Interviewer: The target is a DUF538 domain-containing protein from Pentapetalae.

Target sequence: MSLVTAEIKSKADELYHGDEICQEKSQKLLTEITLPNGLLPLKDLEECGYVKETGFVWLKQKKSTTHKFEKIGKLVSYAPEVTAYVEKGKIKKLTGVKTKELLVWVSLSDIYVDDPPTGKITFKTPSGLFRTFPVSAFEKEEAANKDVKGKKEVKEEAKGAVEV

Starting binder sequence: MSEREREALEKLKNGKVSDLTDDDLLVAWKYIVYRYLGKDPEKHYKYFYDALERDREALFQELKDFLLAVEQ

Predicted structure:
Amino acid sequence: MSLVTAEIKSKADELYHGDEICQEKSQKLLTEITLPNGLLPLKDLEECGYVKETGFVWLKQKKSTTHKFEKIGKLVSYAPEVTAYVEKGKIKKLTGVKTKELLVWVSLSDIYVDDPPTGKITFKTPSGLFRTFPVSAFEKEEAANKDVKGKKEVKEEAKGAVEV
Amino acid sequence: MSEREREALEKLKNGKVSDLTDDDLLVAWKYIVYRYLGKDPEKHYKYFYDALERDREALFQELKDFLLAVEQ
């Protein structure tokens, strides 16, 4: 059953249709709330919306997709409907997102960064299991390209220092 | 936690991959999946056995690293 009701849509401060605008708006929102802009790499977006009063957001894609975050070697799946409540530095009550852990897909419920920033981002499951990674692993390639030579040492540290 | 589970987890934490039988790895994996991931391991047996056949040592190490991380 969809969590995006007609009532919710009627309260949305932002509602967009089509991939290009939804990609642009979702990435801008992530940046505005101080989260990395590559965190929700859905494909072929059909609709997205945002209710500022509650922080409720949604993204709809045509079919479920799986994305590999190469820098941390983790697979993440995204359902056709992804919903959450957002606030500065945090995504709460996330639905439609799972990661593969020990051969099993487990749901993610929270994603957050520290305030003040530490360069780390944390993913949490409903059962309380959490994993912390470098924020840079979830940024769009465009944001990361400028410092190729100077970032090799940092990139190796990020891969080797995070326990997962 | 059963005695069988306790034994398998101790071998996983303190041993080498050669100290564990396939059944030890299965018991440890089932416990970890149930206890820490909140999932029914029986729905995922095919994936466990595929991974075991593909790279037994990698499966062992992944389980060991996970268990040590969650027990802290």
């Amino acid at each position: 059953m969809s969590l995006v009701t007609a009532e919710i849509k009627s309260k949305a401060d932002e509602l967009y249709h089509g991939d290009e605008i939804c990609q642009e708006k979702s990435q801008k929102l992530l940046t505005e709330i101080t989260l990395p802009n590559g965190l929700l790499p859905l494909k072929d977006l059909e609709e997205c919306g945002y209710v500022k009063e509650t922080g409720f957001v949604w993204l709809k894609q045509k079919k479920s997709t799986t994305h590999k975050f190469e820098k941390i070697g983790k697979l993440v799946s995204y359902a056709p409907e992804v919903t959450a409540y957002v606030e500065k530095g945090k995504i709460k009550k996330l639905t439609g997102v799972k990661t593969k852990e020990l051969l099993v897909w487990v749901s993610l419920s929270d994603i957050y960064v520290d305030d003040p920033p530490t360069g780390k981002i944390t993913f949490k499951t409903p059962s309380g299991l959490f994993r912390t990674f470098p924020v840079s692993a979830f940024e769009k390639e465009e944001a990361a390209n400028k410092d190729v030579k100077g970032k090799k040492e940092v990139k190796e540290e990020a891969k080797g220092a995070v326990e997962v | 936690m059963s005695e069988r589970e306790r034994e398998a987890l101790e071998k996983l934490k303190n041993g080498k991959v050669s100290d564990l039988t396939d059944d030890d790895l299965l018991v440890a994996w089932k416990y970890i999946v149930y206890r820490y991931l909140g999932k029914d391991p029986e729905k995922h047996y095919k994936y466990f056995y595929d991974a075991l056949e593909r790279d037994r040592e990698a499966l062992f190490q992944e389980l060991k690293d996970f268990l040590l991380a969650v027990e802290q």

Designer: Every structure and outcome here is a computed prediction, not a laboratory measurement.

Interviewer: Were the binder to carry W29Y/F66K, how would it fare against the starting design?

Designer: Likely far worse. At the start, binder W29 in helix 2 hydrogen-bonds to the backbone of target L102, while binder F66 in helix 4 rests against target E101, L102 and L129. The variant cannot be placed reliably, and this trial cannot divide the blame between the changes. The starting design remains the current lead.

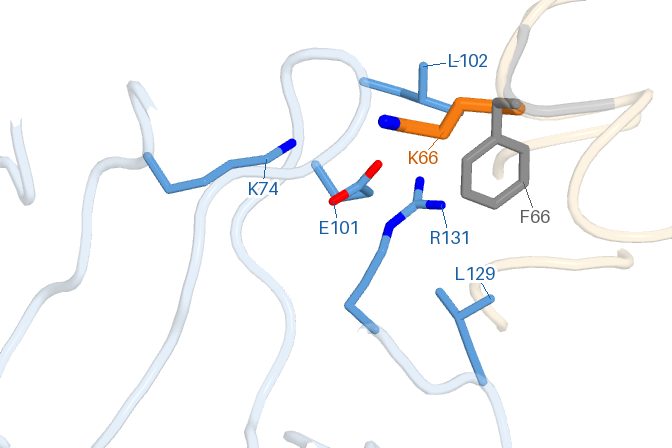
F66K laid onto the earlier pose, with the old side chain gray, the new one orange, and target K74, E101, L102, L129 and R131 blue. Dashes in these pictures mark polar contacts in a single prediction; the description keeps to bonds found in a majority of the models.

Interviewer: What does Y34R do to affinity?

Designer: Nothing meaningful; predicted affinity holds steady. Binder position 34 is in helix 2, but neither tyrosine nor arginine keeps a steady contact with the target, which may be why such different chemistry is tolerated. The change is not kept.

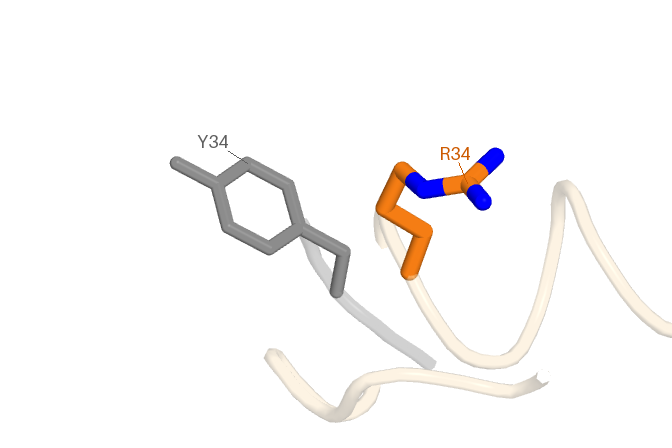
Y34R, with no target residue close enough to be drawn.

Interviewer: Does F66H make this a weaker binder?

Designer: Yes, it is predicted to be weaker. Histidine keeps a ring but is smaller and more polar than phenylalanine, so it may be a poorer partner for target L102 and L129. That is an inference, since the variant's placement is uncertain.

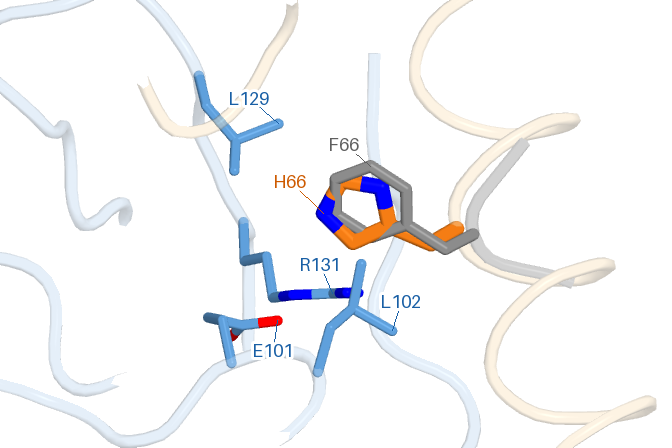
F66H beside target E101, L102, L129 and R131.

Interviewer: Does K39M leave affinity intact?

Designer: No, predicted affinity drops. Binder K39 sits in a loop and lies against V104 and V106 on a target strand. Methionine might seem a natural partner for valines, but the variant has no dependable pose, so the contacts don't explain the loss.

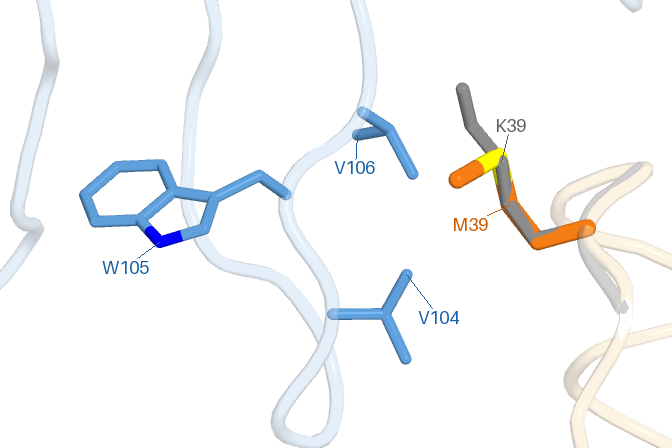
K39M laid onto the earlier pose, near target V104, W105 and V106.

Interviewer: What verdict would you give K39W?

Designer: Unfavourable; modelled binding goes down. A rigid double ring replaces the flexible chain beside target V104 and V106, and no clear binding arrangement emerges. With methionine also losing, lysine's charged tip may matter, perhaps by remaining in water while its carbons touch the valines.

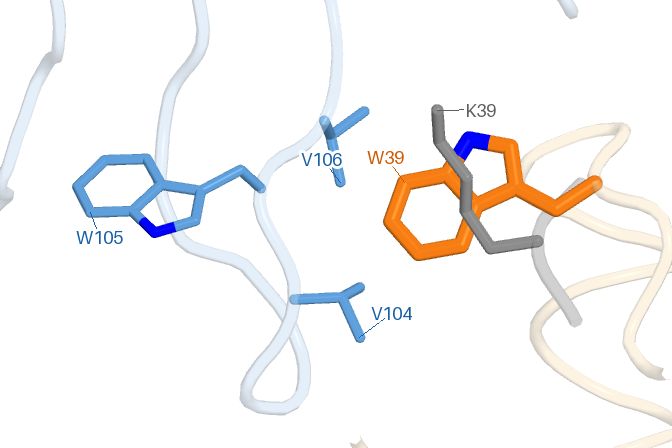
K39W beside target V104, W105 and V106.

Interviewer: Summarise the binding consequence of W29Y/L37H.

Designer: Reduced binding is predicted. Besides replacing the tryptophan that bonds to the target backbone, this puts a polar ring in helix 2 where binder L37 meets target E101, L102 and V106. Either change could be responsible, and the new contacts are unresolved.

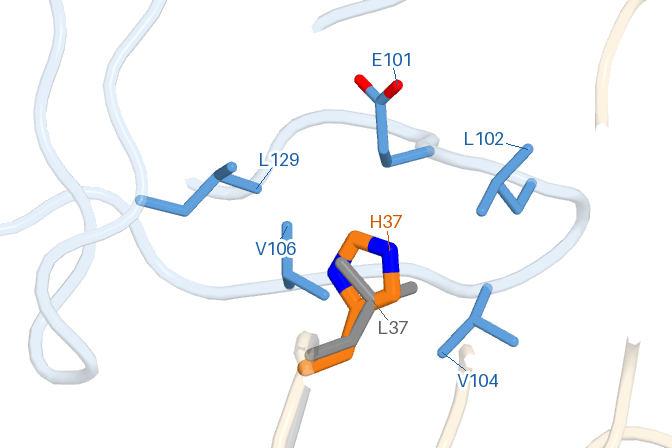
L37H laid onto the earlier pose, among target E101, L102, V104, V106 and L129.

Interviewer: How would a binder carrying H44L fare against the current lead?

Designer: Likely worse. Binder H44, in helix 3, leans on target V104. Leucine ordinarily suits a valine neighbour, but this variant has no trustworthy placement, and the reason for the loss stays open.

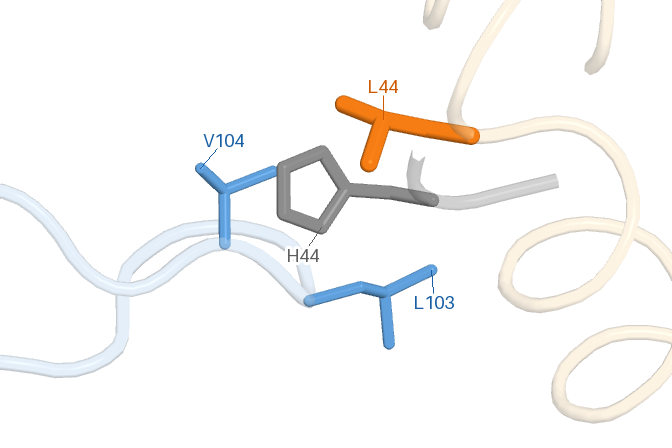
H44L beside target L103 and V104.

Interviewer: What does W29F do to affinity?

Designer: It lowers predicted affinity. Phenylalanine is aromatic but lacks the ring NH that lets tryptophan donate a hydrogen bond to the backbone of target L102. Losing that bond, or the larger ring, plausibly accounts for the drop, though the variant's pose is uncertain.

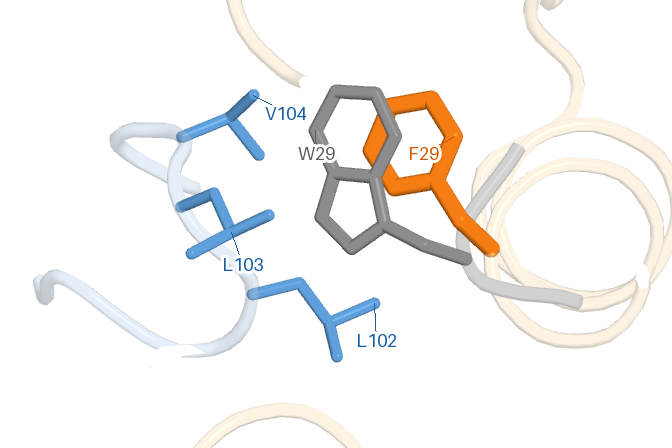
W29F beside target L102, L103 and V104.

Interviewer: Would I32M weaken the binder?

Designer: No, it is predicted to bind far more strongly. Binder I32, in helix 2, only grazes target L102, whereas methionine settles against it. Binder V33 also gains contact with that leucine, while binder E62 and L63 lose their packing against it. The longer, unbranched side chain probably reaches where isoleucine cannot, letting helix 2 hold the leucine more snugly. The I32M variant becomes the current lead.

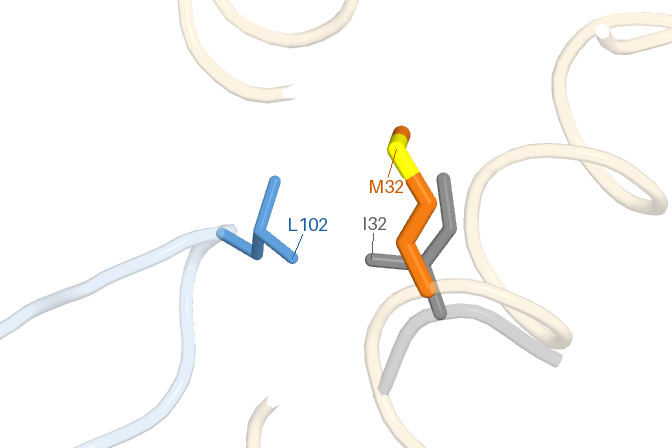
I32M beside target L102.

Interviewer: With M32 in place, does L37Y preserve affinity?

Designer: No, predicted affinity falls steeply. In the current lead, binder L37 nestles among target E101, L102, V104 and V106. Tyrosine's long ring and polar hydroxyl may fit badly in that mostly nonpolar space, although there is no reliable pose to confirm it.

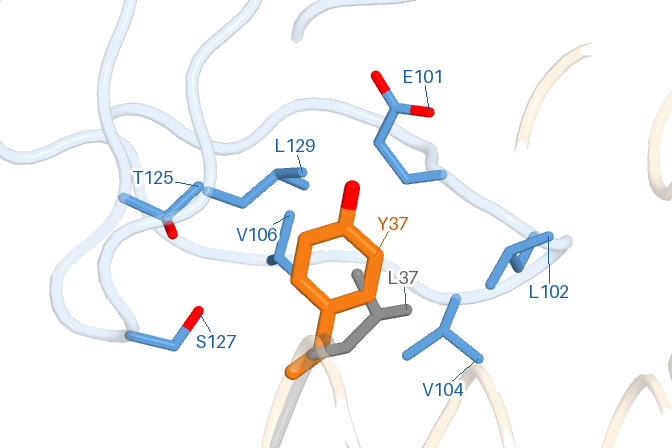
L37Y laid onto the earlier pose, among target residues including E101, L102, V104 and V106.

Interviewer: What is your verdict on F66K alone?

Designer: Strongly unfavourable; computed binding goes far down. Like phenylalanine, lysine touches target L102 and L129, and it even forms a salt bridge with target E101. But it also brings a positive charge close to target R131. The salt bridge apparently cannot make up for that repulsion and the missing aromatic ring.

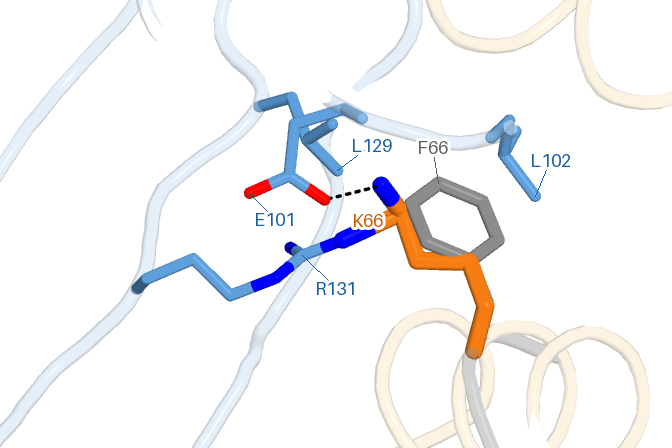
F66K near target E101, L102, L129 and R131, with the old binder laid onto the new pose.

Interviewer: Sum up what L37N means for binding.

Designer: Greatly reduced binding is expected. The binder adopts a different pose, with N37 hydrogen-bonding to the backbone of target F130 in place of leucine's contacts with target E101, L102, V104 and V106. Together with the tyrosine result, this suggests that the original site needs a nonpolar side chain of about leucine's size.

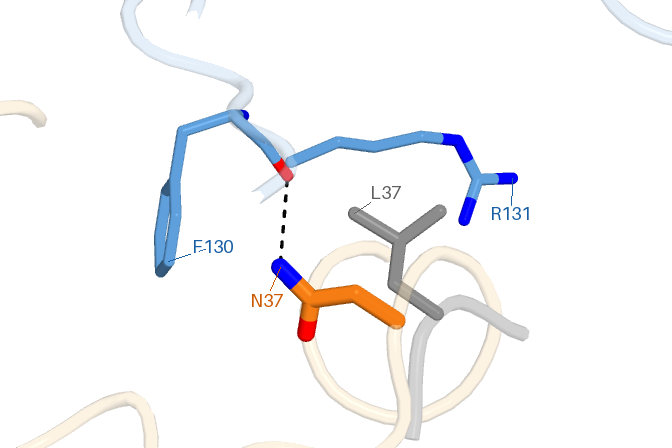
L37N near target F130 and R131, with the old binder laid onto the new pose.

Interviewer: Were the binder to carry L37N/E62F, how would it compare?

Designer: Likely far worse than the current lead. Binder E62, in helix 4, only skims target L102 and L103. Phenylalanine could in principle cover those leucines, but the pair yields no convincing pose. L37N is already very costly alone, so all that follows about E62F is that it does not rescue it.

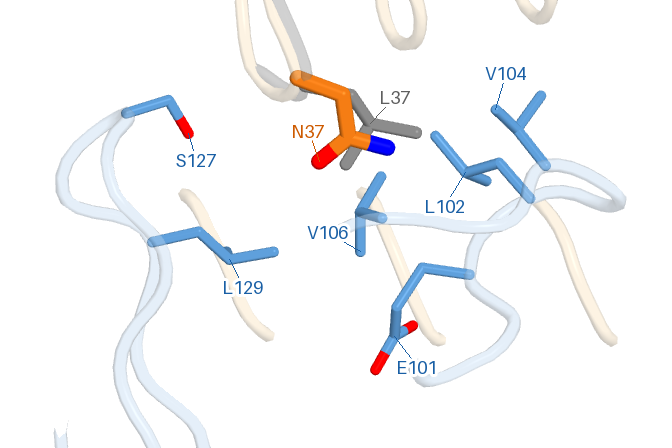
L37N laid onto the earlier pose, among target E101, L102, V104, V106, S127 and L129.

Interviewer: How does F66Q affect affinity?

Designer: It lowers predicted affinity sharply. Glutamine hydrogen-bonds to target E101 and R131 and still touches target L102, but it gives up the packing against target L129, and binder V33 loses its contact with target L102. Even without lysine's charge, polar bonds seem a poor trade for phenylalanine's broad nonpolar face.

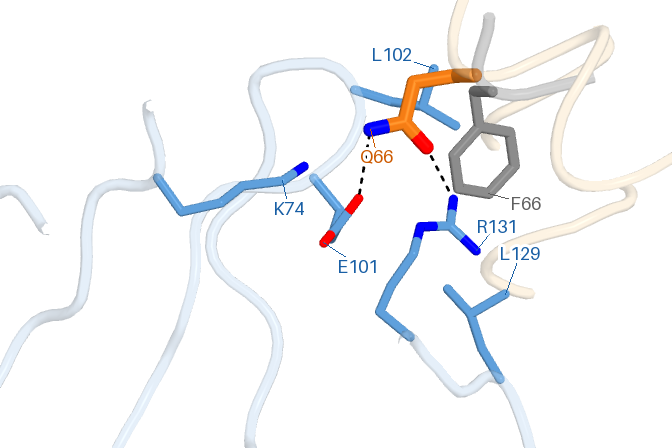
F66Q beside target K74, E101, L102, L129 and R131.

Interviewer: Is the binder weaker with F66L?

Designer: Yes, far weaker in the prediction. Leucine keeps contact with target L102 and L129 and touches target R131 instead of E101. Binder E62 also gains packing against target L102 and a hydrogen bond to its backbone. Those contacts alone don't explain so large a loss, but across the substitutions at binder position 66, both a flat ring and nonpolar character appear to matter.

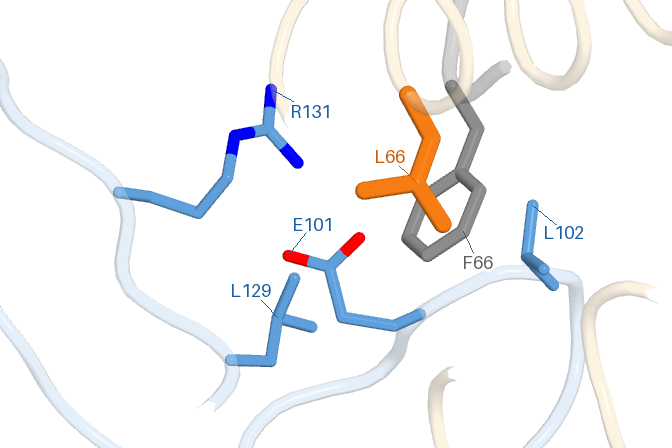
F66L beside target E101, L102, L129 and R131.

Interviewer: Does affinity stay intact with V70F?

Designer: No, modelled affinity drops a long way. Binder V70, in helix 4, hardly reaches target L129, while phenylalanine lies against it. The added contact doesn't explain the result; perhaps the larger ring disturbs how the helix sits on the target.

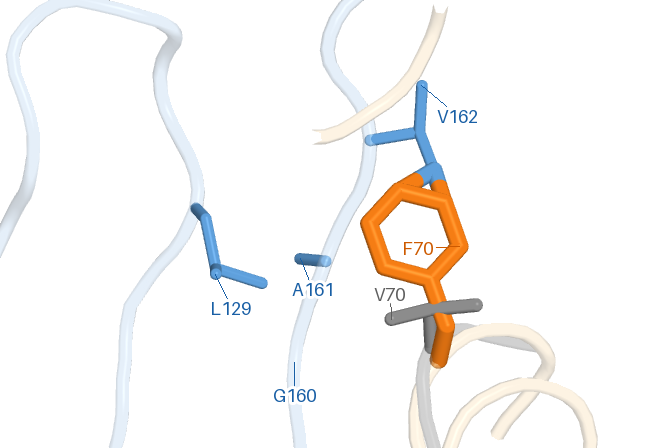
V70F near target L129, G160, A161 and V162, with the old binder laid onto the new pose.

Interviewer: How would you judge M32F/K39V?

Designer: Unfavourable; predicted binding goes down. Binder F32 still meets target L102, as methionine does. Binder V39 keeps lysine's contact with target V104 but loses V106, plausibly because it is shorter. Neither change is isolated here, so either could contribute.

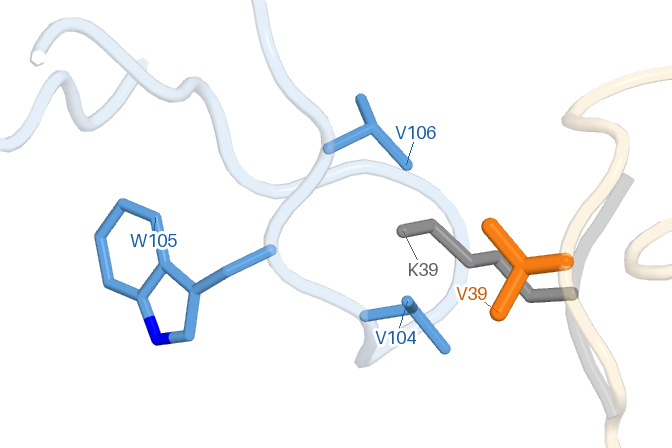
K39V beside target V104, W105 and V106.

Interviewer: Summarise the effect of M1P/Y47E on binding.

Designer: Enhanced binding is predicted. Binder position 1, in the loop that begins the chain, has no steady target contact as methionine or proline. Binder position 47, in helix 3, only brushes target L103 as tyrosine or glutamate. The contacts don't explain the gain, and neither change can take the credit alone. Both join I32M in the current lead.

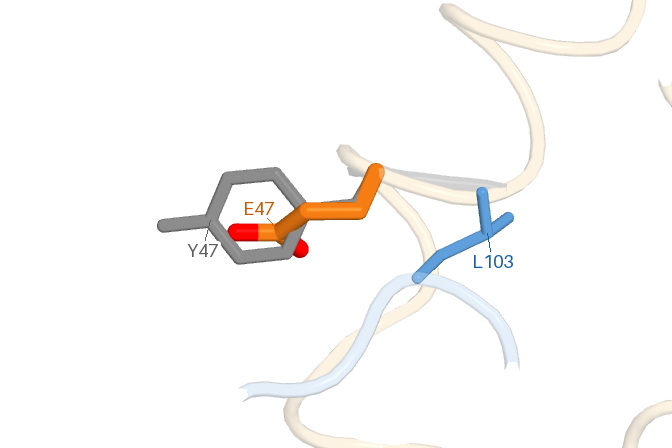
Y47E near target L103, with the old binder laid onto the new pose.

Interviewer: How would H44L fare on this background?

Designer: Likely worse than the current lead. Leucine retains histidine's contact with target V104, and binder E62 gains a hydrogen bond to the backbone of target L102, but binder K39 loses touch with target V106. As H44L loses on both backgrounds, histidine may help position the nearby binder loop. The change is not kept.

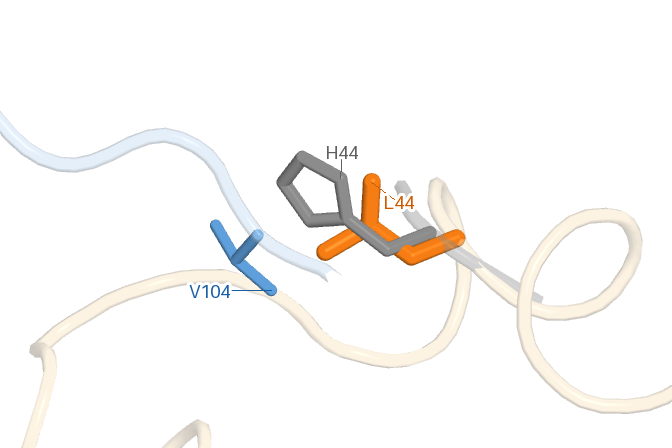
H44L beside target V104.

Interviewer: Which design ranks best overall?

Designer: The one carrying M1P/I32M/Y47E. It is predicted to bind far better than the starting design, and its interface is modelled with confidence.

Its sequence: PSEREREALEKLKNGKVSDLTDDDLLVAWKYMVYRYLGKDPEKHYKEFYDALERDREALFQELKDFLLAVEQ

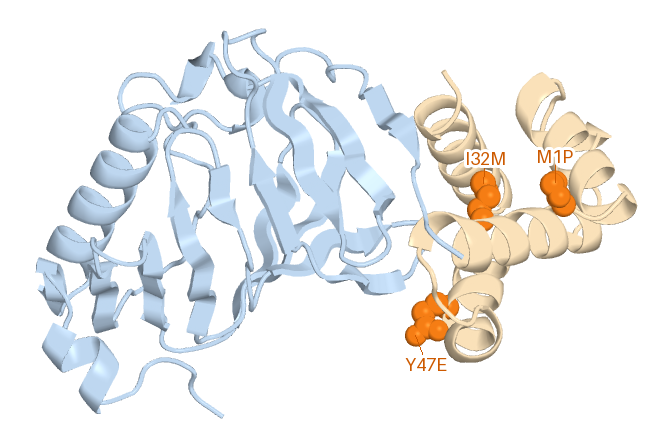
The whole final complex, with the target pale blue, the binder pale orange and the side chains changed by M1P/I32M/Y47E as orange spheres.

Interviewer: What does this target want from a binder?

Designer: The predictions favour closely fitted, mostly nonpolar cover over the target's stretch from E101 to V106, with L102 at the centre. On binder helix 2, that means tryptophan at 29 to touch that leucine and bond to its backbone, methionine at 32 to reach its side chain, and leucine at 37 to fit among target E101, L102 and V106. Binder V33 adds contact with target L102 and V104, and binder Y36 makes a backbone hydrogen bond to target S127.

On helix 4, they favour phenylalanine at 66, spanning target E101, L102 and L129, over histidine, lysine, glutamine or leucine. Beside the target's valines, they prefer binder K39 and H44 to the more hydrophobic replacements tried. Binder F48 and A51 cover target L103, though no trial varies them, and binder P1 and E47 are favoured as a pair for reasons the contacts leave unclear.

The predictions argue against trading the packing at binder positions 37 and 66 for polar bonds, against a bulky ring at 37 or 70, and against making 39 or 44 greasier simply because the target surface is nonpolar. They favour side chains of the right reach and shape over ones that merely add a contact.